# Mutating a nanobody against an Mrr-like N-terminal domain protein

The target is a bacterial protein containing a restriction system Mrr-like N-terminal domain.

Target sequence: METKKINEEIQNYVLKIINDQFMYSEEIVDKCLEFFGDRISTPNPKLTIKNQIKILSDEKLVAYYHGYKITAKGKAQI

Starting nanobody, numbered sequentially along the chain: QVQLVESGGALVQPGGSLRLSCAASGFTLSNAIVRWYRQAPGKEREWVAAIHTSLDVTTYEDSVKGRFTISRDDARNTVYLQMNSLKPEDTAVYYCAAKKASKGRYGSYSKGPFHWGQGTQVTVSS

Here is the predicted structure of the unmutated complex.
Amino acid sequence: METKKINEEIQNYVLKIINDQFMYSEEIVDKCLEFFGDRISTPNPKLTIKNQIKILSDEKLVAYYHGYKITAKGKAQI
Amino acid sequence: QVQLVESGGALVQPGGSLRLSCAASGFTLSNAIVRWYRQAPGKEREWVAAIHTSLDVTTYEDSVKGRFTISRDDARNTVYLQMNSLKPEDTAVYYCAAKKASKGRYGSYSKGPFHWGQGTQVTVSS
């Protein structure tokens, strides 16, 4: 099974859940675990999710200000 | 009292279609996470598909992607699994499981377990 596919799904879900609200990383992680559950089969699912948040931030699809918010670039991808 | 009831399972030929229903009572599916699982004889239960109903986000196990589609009817408090191009490998008891989606900051989280239905049998055989 290709882990790249689940990572892309995690990124899309993160963009969707913060589309209209700011959210701290801990809440983002909890909501991802709520939706994906055991589909994130890595040894540390929380770290896997946090890494996706960092990738989104590095790509400027989200930005941090009292939590993460989606950017205009991120909105264009959903 | 929360209850989920699956229905729509049947015997069909390979290549056929079925639509499964997951109807909820005592619990509203309009802002929920709904997952479909299946369990074939002698095998462990496996995840098939999921939807976050208010965000309208779906995800599918690779072997069913393109063949199975989740939809919903909020007025009937029901989520559907449309299964097309059915194969003998799809033979299983199908279960839905659901919980309210987390609505906001920490105090609004749904912390409870998923609620499960009793399952509906799908058999794909010539």
């Amino acid at each position: 099974m290709e882990t790249k596919k689940i990572n892309e799904e995690i990124q899309n879900y993160v963009l969707k859940i913060i589309n209209d609200q700011f959210m701290y990383s801990e809440e983002i992680v909890d909501k991802c675990l709520e939706f994906f559950g055991d589909r994130i089969s890595t040894p540390n699912p929380k770290l896997t999710i946090k890494n996706q948040i960092k990738i989104l931030s590095d790509e400027k699809l989200v930005a941090y200000y009292h939590g993460y918010k989606i950017t205009a670039k991120g909105k264009a991808q959903i | 009292q929360v209850q989920l009831v699956e229905s729509g399972g049947a015997l069909v030929q390979p290549g056929g279609s079925l639509r499964l229903s997951c109807a909820a009572s005592g619990f509203t599916l309009s802002n929920a996470i709904v997952r479909w699982y299946r369990q074939a004889p002698g095998k462990e239960r496996e995840w098939v598909a999921a939807i976050h109903t208010s965000l309208d986000v779906t995800t599918y196990e690779d072997s069913v992607k393109g063949r199975f589609t989740i939809s919903r009817d909020d007025a009937r408090n029901t989520v559907y699994l449309q299964m097309n191009s059915l194969k003998p490998e799809d033979t299983a008891v199908y279960y839905c499981a659901a919980k309210k989606a987390s609505k906001g900051r920490y105090g609004s989280y749904s912390k409870g377990p998923f609620h499960w239905g009793q399952g509906t049998q799908v058999t794909v055989s010539s």

All structures here are predicted, and each effect is computed from the modelled interface rather than measured.

Trial 1. The binder takes S to W at position 102 and G to T at position 107, both in CDR3. The predicted effect is positive, and this becomes the working design. W102 keeps the serine's backbone hydrogen bond to target K31 but loses its bonds to target E34, while position 107 makes no steady contact before or after. These contacts do not explain the gain.

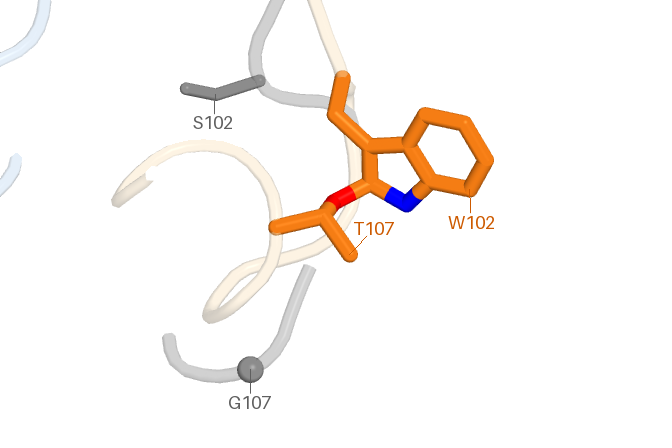
S to W at 102 and G to T at 107, with old side chains gray and new ones orange; target residues, blue in close-ups, are too distant to appear here. Each close-up shows one of several predicted models, with close polar atoms joined by dashes; some don't hold up in repeat predictions, and the text doesn't count them.

Trial 2. The mutations are R to Y at position 35, I to V at 51, D to F at 56 and S to E at 108. Their predicted effect is strongly negative, leaving no reliable binding pose. Binder R35, in CDR1, normally hydrogen-bonds to the backbone of target E34. The other three only graze the target, so losing the arginine is the likeliest cause.

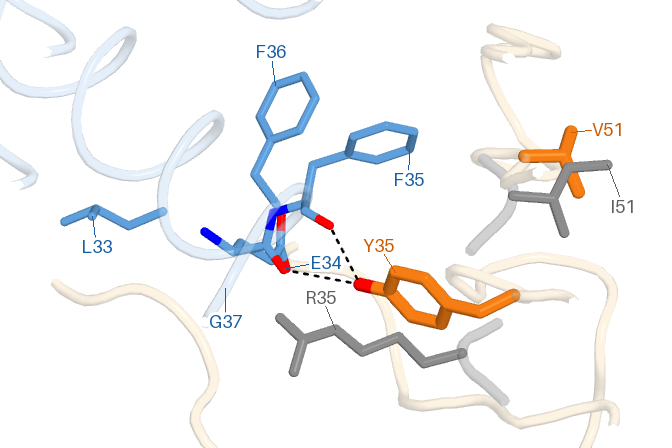
R to Y at 35 and I to V at 51, with target residues L33 through G37.

Trial 3. L to Y at position 55, V to D at 57, T to Q at 59 and S to Q at 108 have a strongly negative predicted effect. The binder cannot be placed with confidence. In the working design's CDR2, L55 rests on target Y13, V57 on target Y13, K16 and F35, and T59 on target F35 and F36. Burying an aspartate against those rings is plausibly costly, even with a lysine nearby.

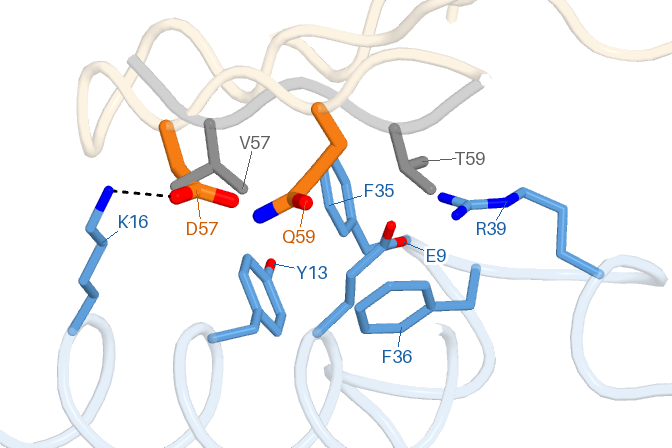
T to Q at 59 and V to D at 57, with target E9, Y13, K16, F35, F36 and R39.

Trial 4. With I to R at position 33, H to Y at 52 and K to H at 99, the predicted effect is strongly negative and the pose uncertain. Binder I33 and H52 both lie against target F35, and binder K99 forms a salt bridge with target E34. The variant brings charge and bulk to the aromatic patch while probably giving up that bridge, and any of these could matter.

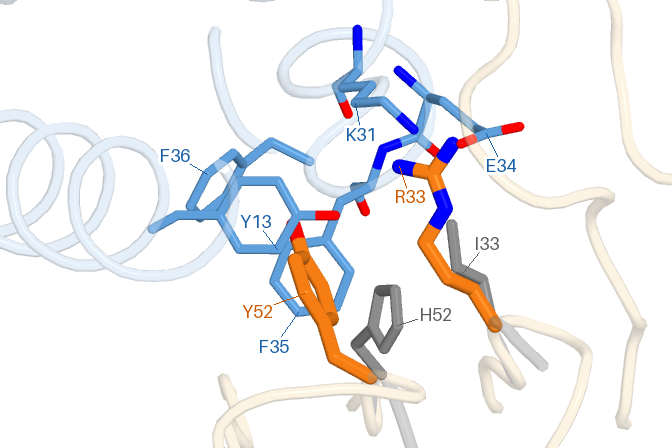
H to Y at 52 and I to R at 33, overlaid on the earlier pose, with target Y13, K31, E34, F35 and F36.

Trial 5. Next come H to L at position 52, D to S at 56, K to T at 103 and Y to G at 106. The predicted effect is neutral, so the working design stands. L52 covers target Y13 and F35 as the histidine does, while T103 loses the lysine's salt bridge to target D20. The pose shifts: binder R35 gains a hydrogen bond to the target F35 backbone, binder L55 moves from target Y13 to I17, and binder V57 and T59 lose some aromatic packing. Gains and losses seem to cancel.

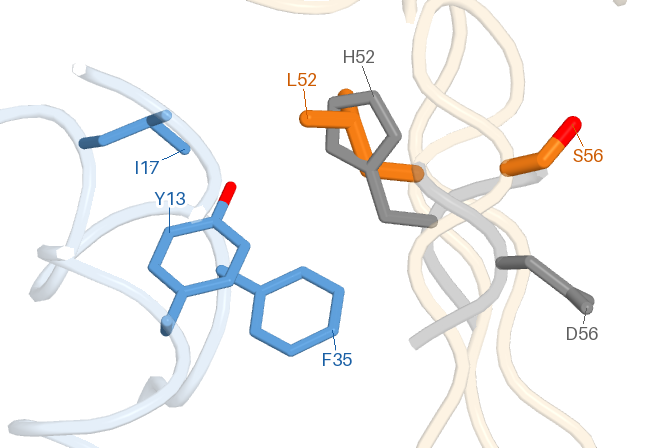
H to L at 52 and D to S at 56, with target Y13, I17 and F35.

Trial 6. D to E at position 56, V to Y at 57, T to R at 59 and S to T at 108 give a negative predicted effect. Y57 retains the valine's packing and adds hydrogen bonds to target N12 and the E9 backbone. R59 also reaches N12, but abandons the threonine's hydrogen bond to E9 and its contact with target F35 and F36. In the framework, binder K65 loses a salt bridge and D62 gains one. The new polar contacts may not repay the lost aromatic packing.

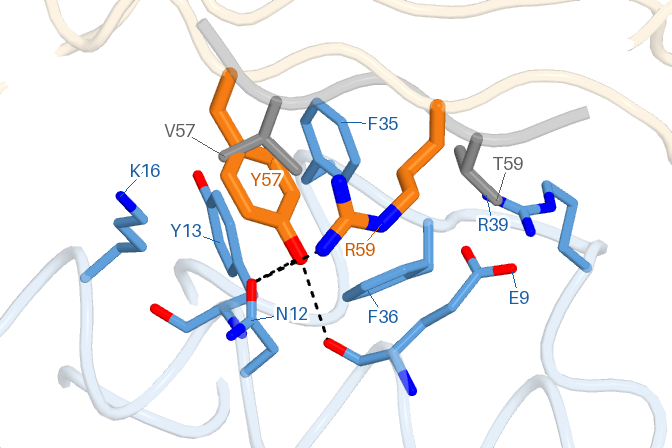
V to Y at 57 and T to R at 59, with target E9, N12, Y13, K16, F35, F36 and R39.

Trial 7. For I to L at position 51, D to Y at 56, V to M at 57 and W to Y at 102, the predicted effect is negative. M57 keeps the valine's partners and adds target N12, Y102 preserves the backbone bond to target K31, and positions 51 and 56 stay peripheral. Binder L55 comes off target Y13, which may contribute, but the contacts offer no clear explanation.

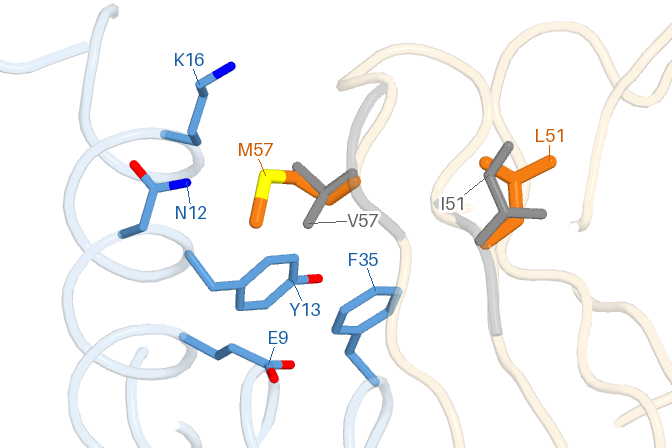
V to M at 57 and I to L at 51, with target E9, N12, Y13, K16 and F35.

Trial 8. This trial pairs R to M at position 35 with R to A at 105. The predicted effect is strongly negative, with no dependable pose. Methionine cannot supply the arginine's hydrogen bond to the target E34 backbone, and alanine cannot replace the salt bridge from CDR3 to target E27. Either loss could be responsible.

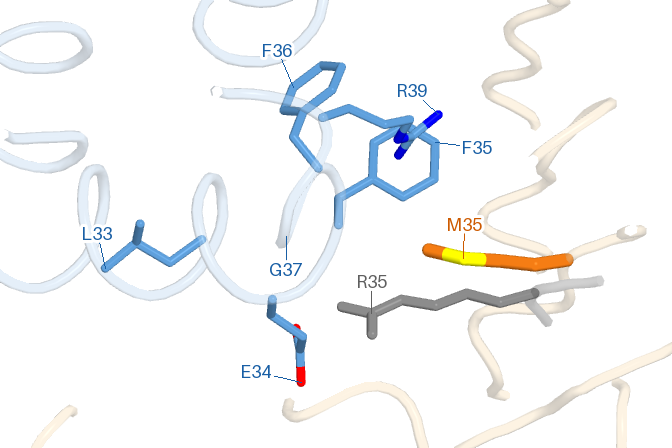
R to M at 35, with target L33 through G37 and R39.

Trial 9. R to M at position 35 now accompanies L to V at 55, S to T at 108 and F to V at 114. Again the predicted effect is strongly negative and the placement unresolved. Binder S108 and F114 only brush the target, whereas L55 leans on target Y13. Since binder R105 is intact this time, suspicion falls more heavily on position 35, although the shorter side chain at 55 could also hurt.

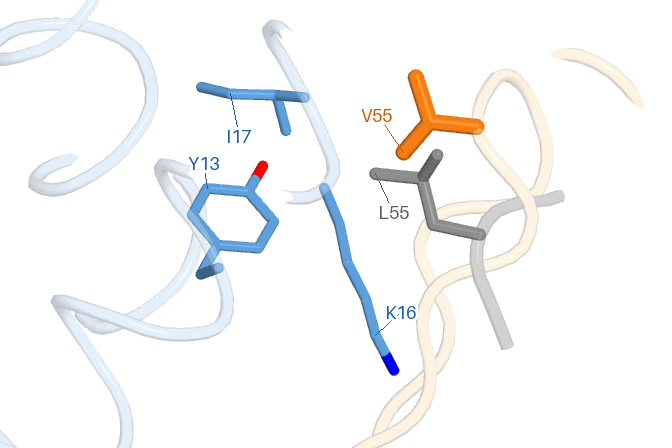
L to V at 55, with target Y13, K16 and I17.

Trial 10. Mutating I to Y at position 33 and I to N at 51 has a strongly negative predicted effect, and no convincing complex emerges. Binder I33 fits against target E34 and F35, where a tyrosine may be too large. Binder I51 hardly meets the target, but this position usually faces the nanobody's core, so asparagine might unsettle CDR2.

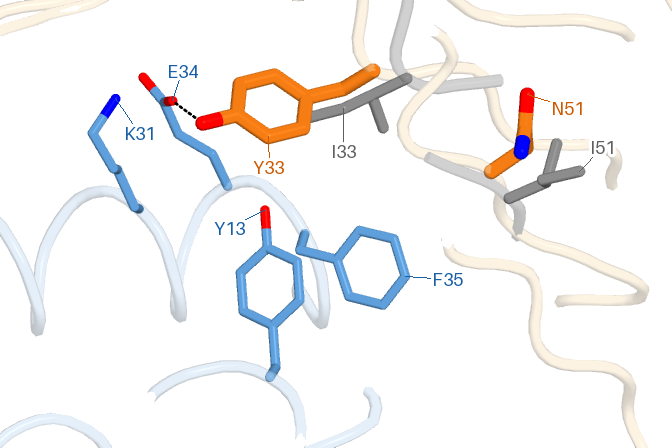
I to Y at 33 and I to N at 51, with target Y13, K31, E34 and F35.

Trial 11. The mutations are H to L at position 52, V to I at 57, W back to S at 102 and K to I at 103. Their predicted effect is positive, and all four enter the working design. L52 sits on target Y13 and F35, and I57 on target Y13 and K16. S102 hydrogen-bonds to target K31 and E34 through both backbone and side chain, while I103 gives up the bridge to target D20. As in trial 5, binder R35 gains the target F35 backbone and binder L55 moves to target I17. Because that trial is neutral, the serine's bonds or the new isoleucines are likelier sources of the gain.

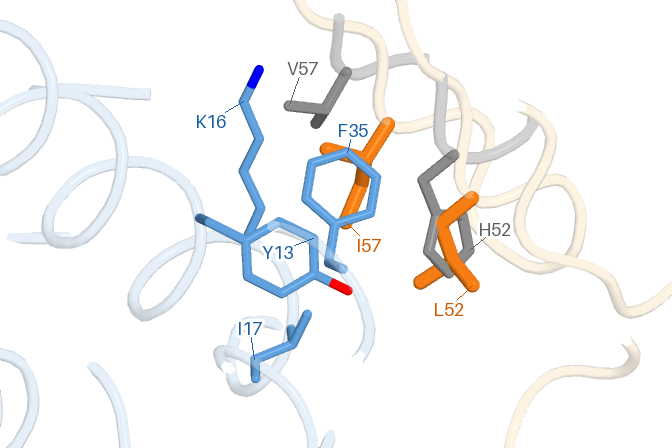
V to I at 57 and H to L at 52, with target Y13, K16, I17 and F35.

Trial 12. R to G at position 35, I to T at 57 and F to N at 114 produce a strongly negative predicted effect, without a trustworthy pose. Glycine removes the side chain that now holds the backbone of both target E34 and F35. Threonine also offers less nonpolar surface than isoleucine to target Y13 and K16, which may compound the loss.

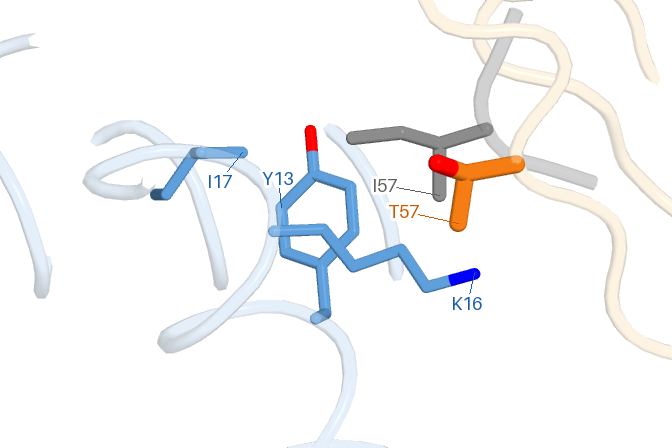
I to T at 57, with target Y13, K16 and I17.

Trial 13. The binder takes I to Y at position 33, L to Y at 52 and S to H at 110. The predicted effect is strongly negative, and the binding mode is undefined. Binder I33 and L52 share target F35, so two added rings could crowd it. Histidine also replaces a small CDR3 serine that hydrogen-bonds to target E34.

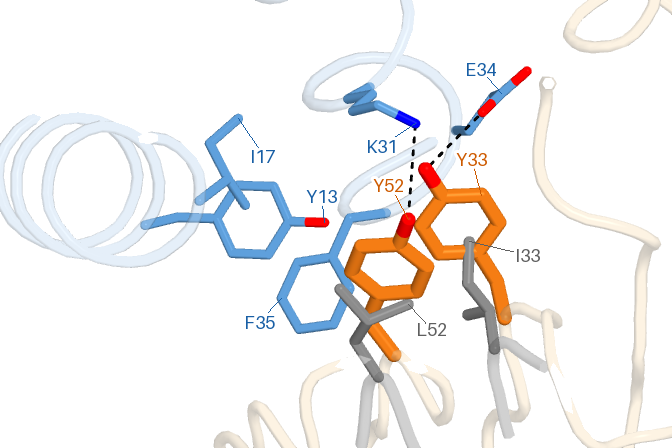
L to Y at 52 and I to Y at 33, with target Y13, I17, K31, E34 and F35.

Trial 14. With L to F at position 52, L to N at 55, R to Y at 105 and S to D at 110, the predicted effect is strongly negative. No pose is reliable. All four original residues touch the target: the leucines cover its Y13, F35 and I17, the arginine its Y24 and E27, and the serine its E34. An aspartate beside that glutamate would probably be repelled, though this is only one candidate cause.

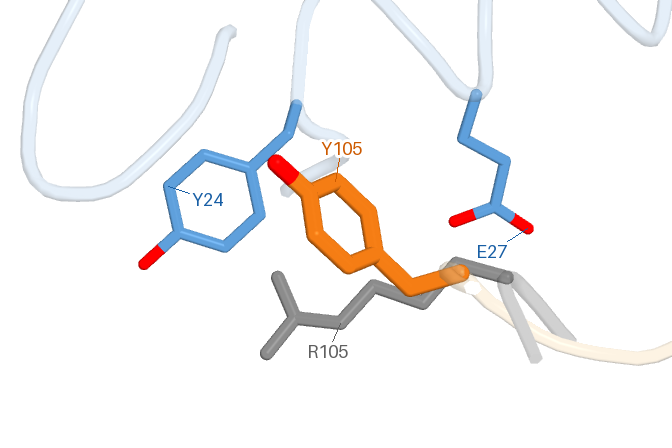
R to Y at 105, with target Y24 and E27.

Trial 15. I to Y at position 51, L to W at 52 and S to H at 110 come together. Their predicted effect is strongly negative, with the binder's position uncertain. Tryptophan may not fit where leucine meets target Y13 and F35. Every variant with F, Y or W at 52 has fared this way, which suggests a size limit, although each carries other mutations.

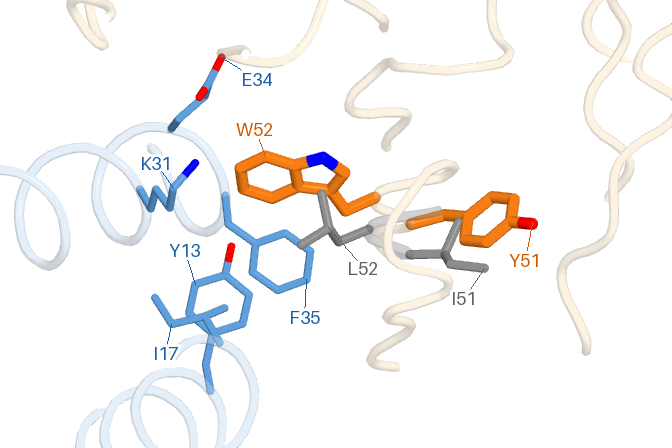
L to W at 52 and I to Y at 51, with target Y13, I17, K31, E34 and F35.

Trial 16. T to I at position 58, Y to N at 106 and S to A at 110 have a strongly positive predicted effect, and the working design adopts them. Positions 58 and 106 make no steady target contact before or after. A110 trades the serine's hydrogen bond to target E34 for packing, and binder K99 gains a salt bridge to that glutamate. The binder's G104 backbone also bonds to target K31, and its R105 reaches target Q21. Removing the hydroxyl may free E34 for the lysine and let CDR3 settle, but the three mutations cannot be separated.

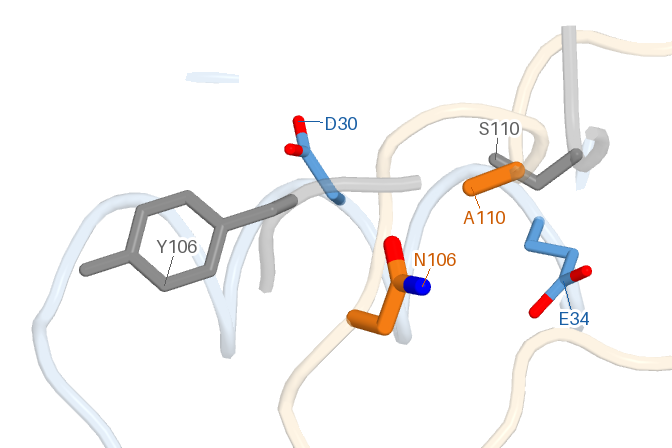
S to A at 110 and Y to N at 106, with target D30 and E34.

Trial 17. For R to L at position 35, A to L at 50 and R to K at 105, the predicted effect is strongly negative, with no credible pose. Leucine at 35 cannot make the arginine's bonds to the target backbone, and at 50 it may crowd target F35. Lysine keeps the charge at 105 but lacks the flat guanidinium of the arginine, which lies along target Q21 through Y24 and pairs with E27.

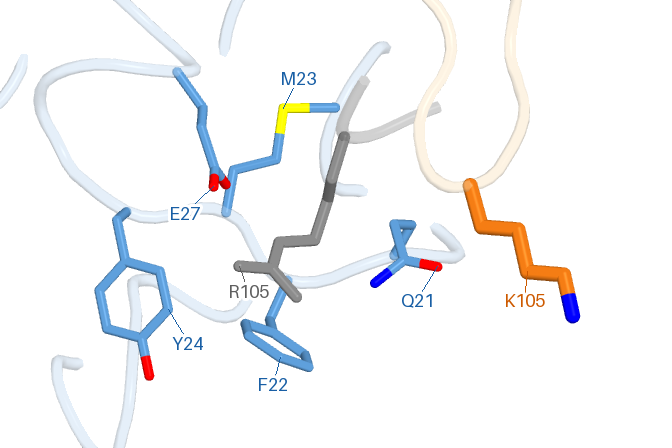
R to K at 105, overlaid on the earlier pose, with target Q21 through Y24 and E27.

The best design is the one from trial 16, predicted to be far better than the start and modelled with a confident interface. It differs from the starting nanobody by carrying L52, I57, I58, I103, N106, T107 and A110.

Final sequence: QVQLVESGGALVQPGGSLRLSCAASGFTLSNAIVRWYRQAPGKEREWVAAILTSLDIITYEDSVKGRFTISRDDARNTVYLQMNSLKPEDTAVYYCAAKKASIGRNTSYAKGPFHWGQGTQVTVSS

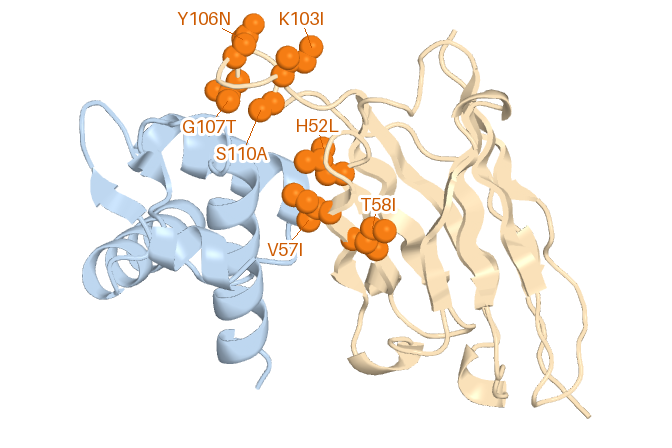
The final complex, with the target pale blue, the binder pale orange and side chains that differ from the start as orange spheres.

Over the target's nonpolar patch of Y13, I17 and F35, the predictions favor small or medium, mostly aliphatic side chains: binder I33, A50, L52, L55, I57 and T59. Beside it they favor arginine at binder position 35, bonded to the backbone of target E34 and F35. Every variant lacking that arginine loses a reliable pose, though none changes it alone.

Along the target's charged stretch from E27 to E34, they favor cations and small polar groups in CDR3. Binder K99 pairs with target E34, R105 pairs with target E27, and S102 bonds to target K31 and E34, with a small A110 packed against the latter. Binder T107, initially out of contact, ends up hydrogen-bonded to target D30.

Since mutations always come in groups, the cautions are inferences. The predictions favor keeping both binder arginines, and avoiding large rings at 33 and 52, charges at 33, 57 and 59, and bulky or acidic side chains at 110.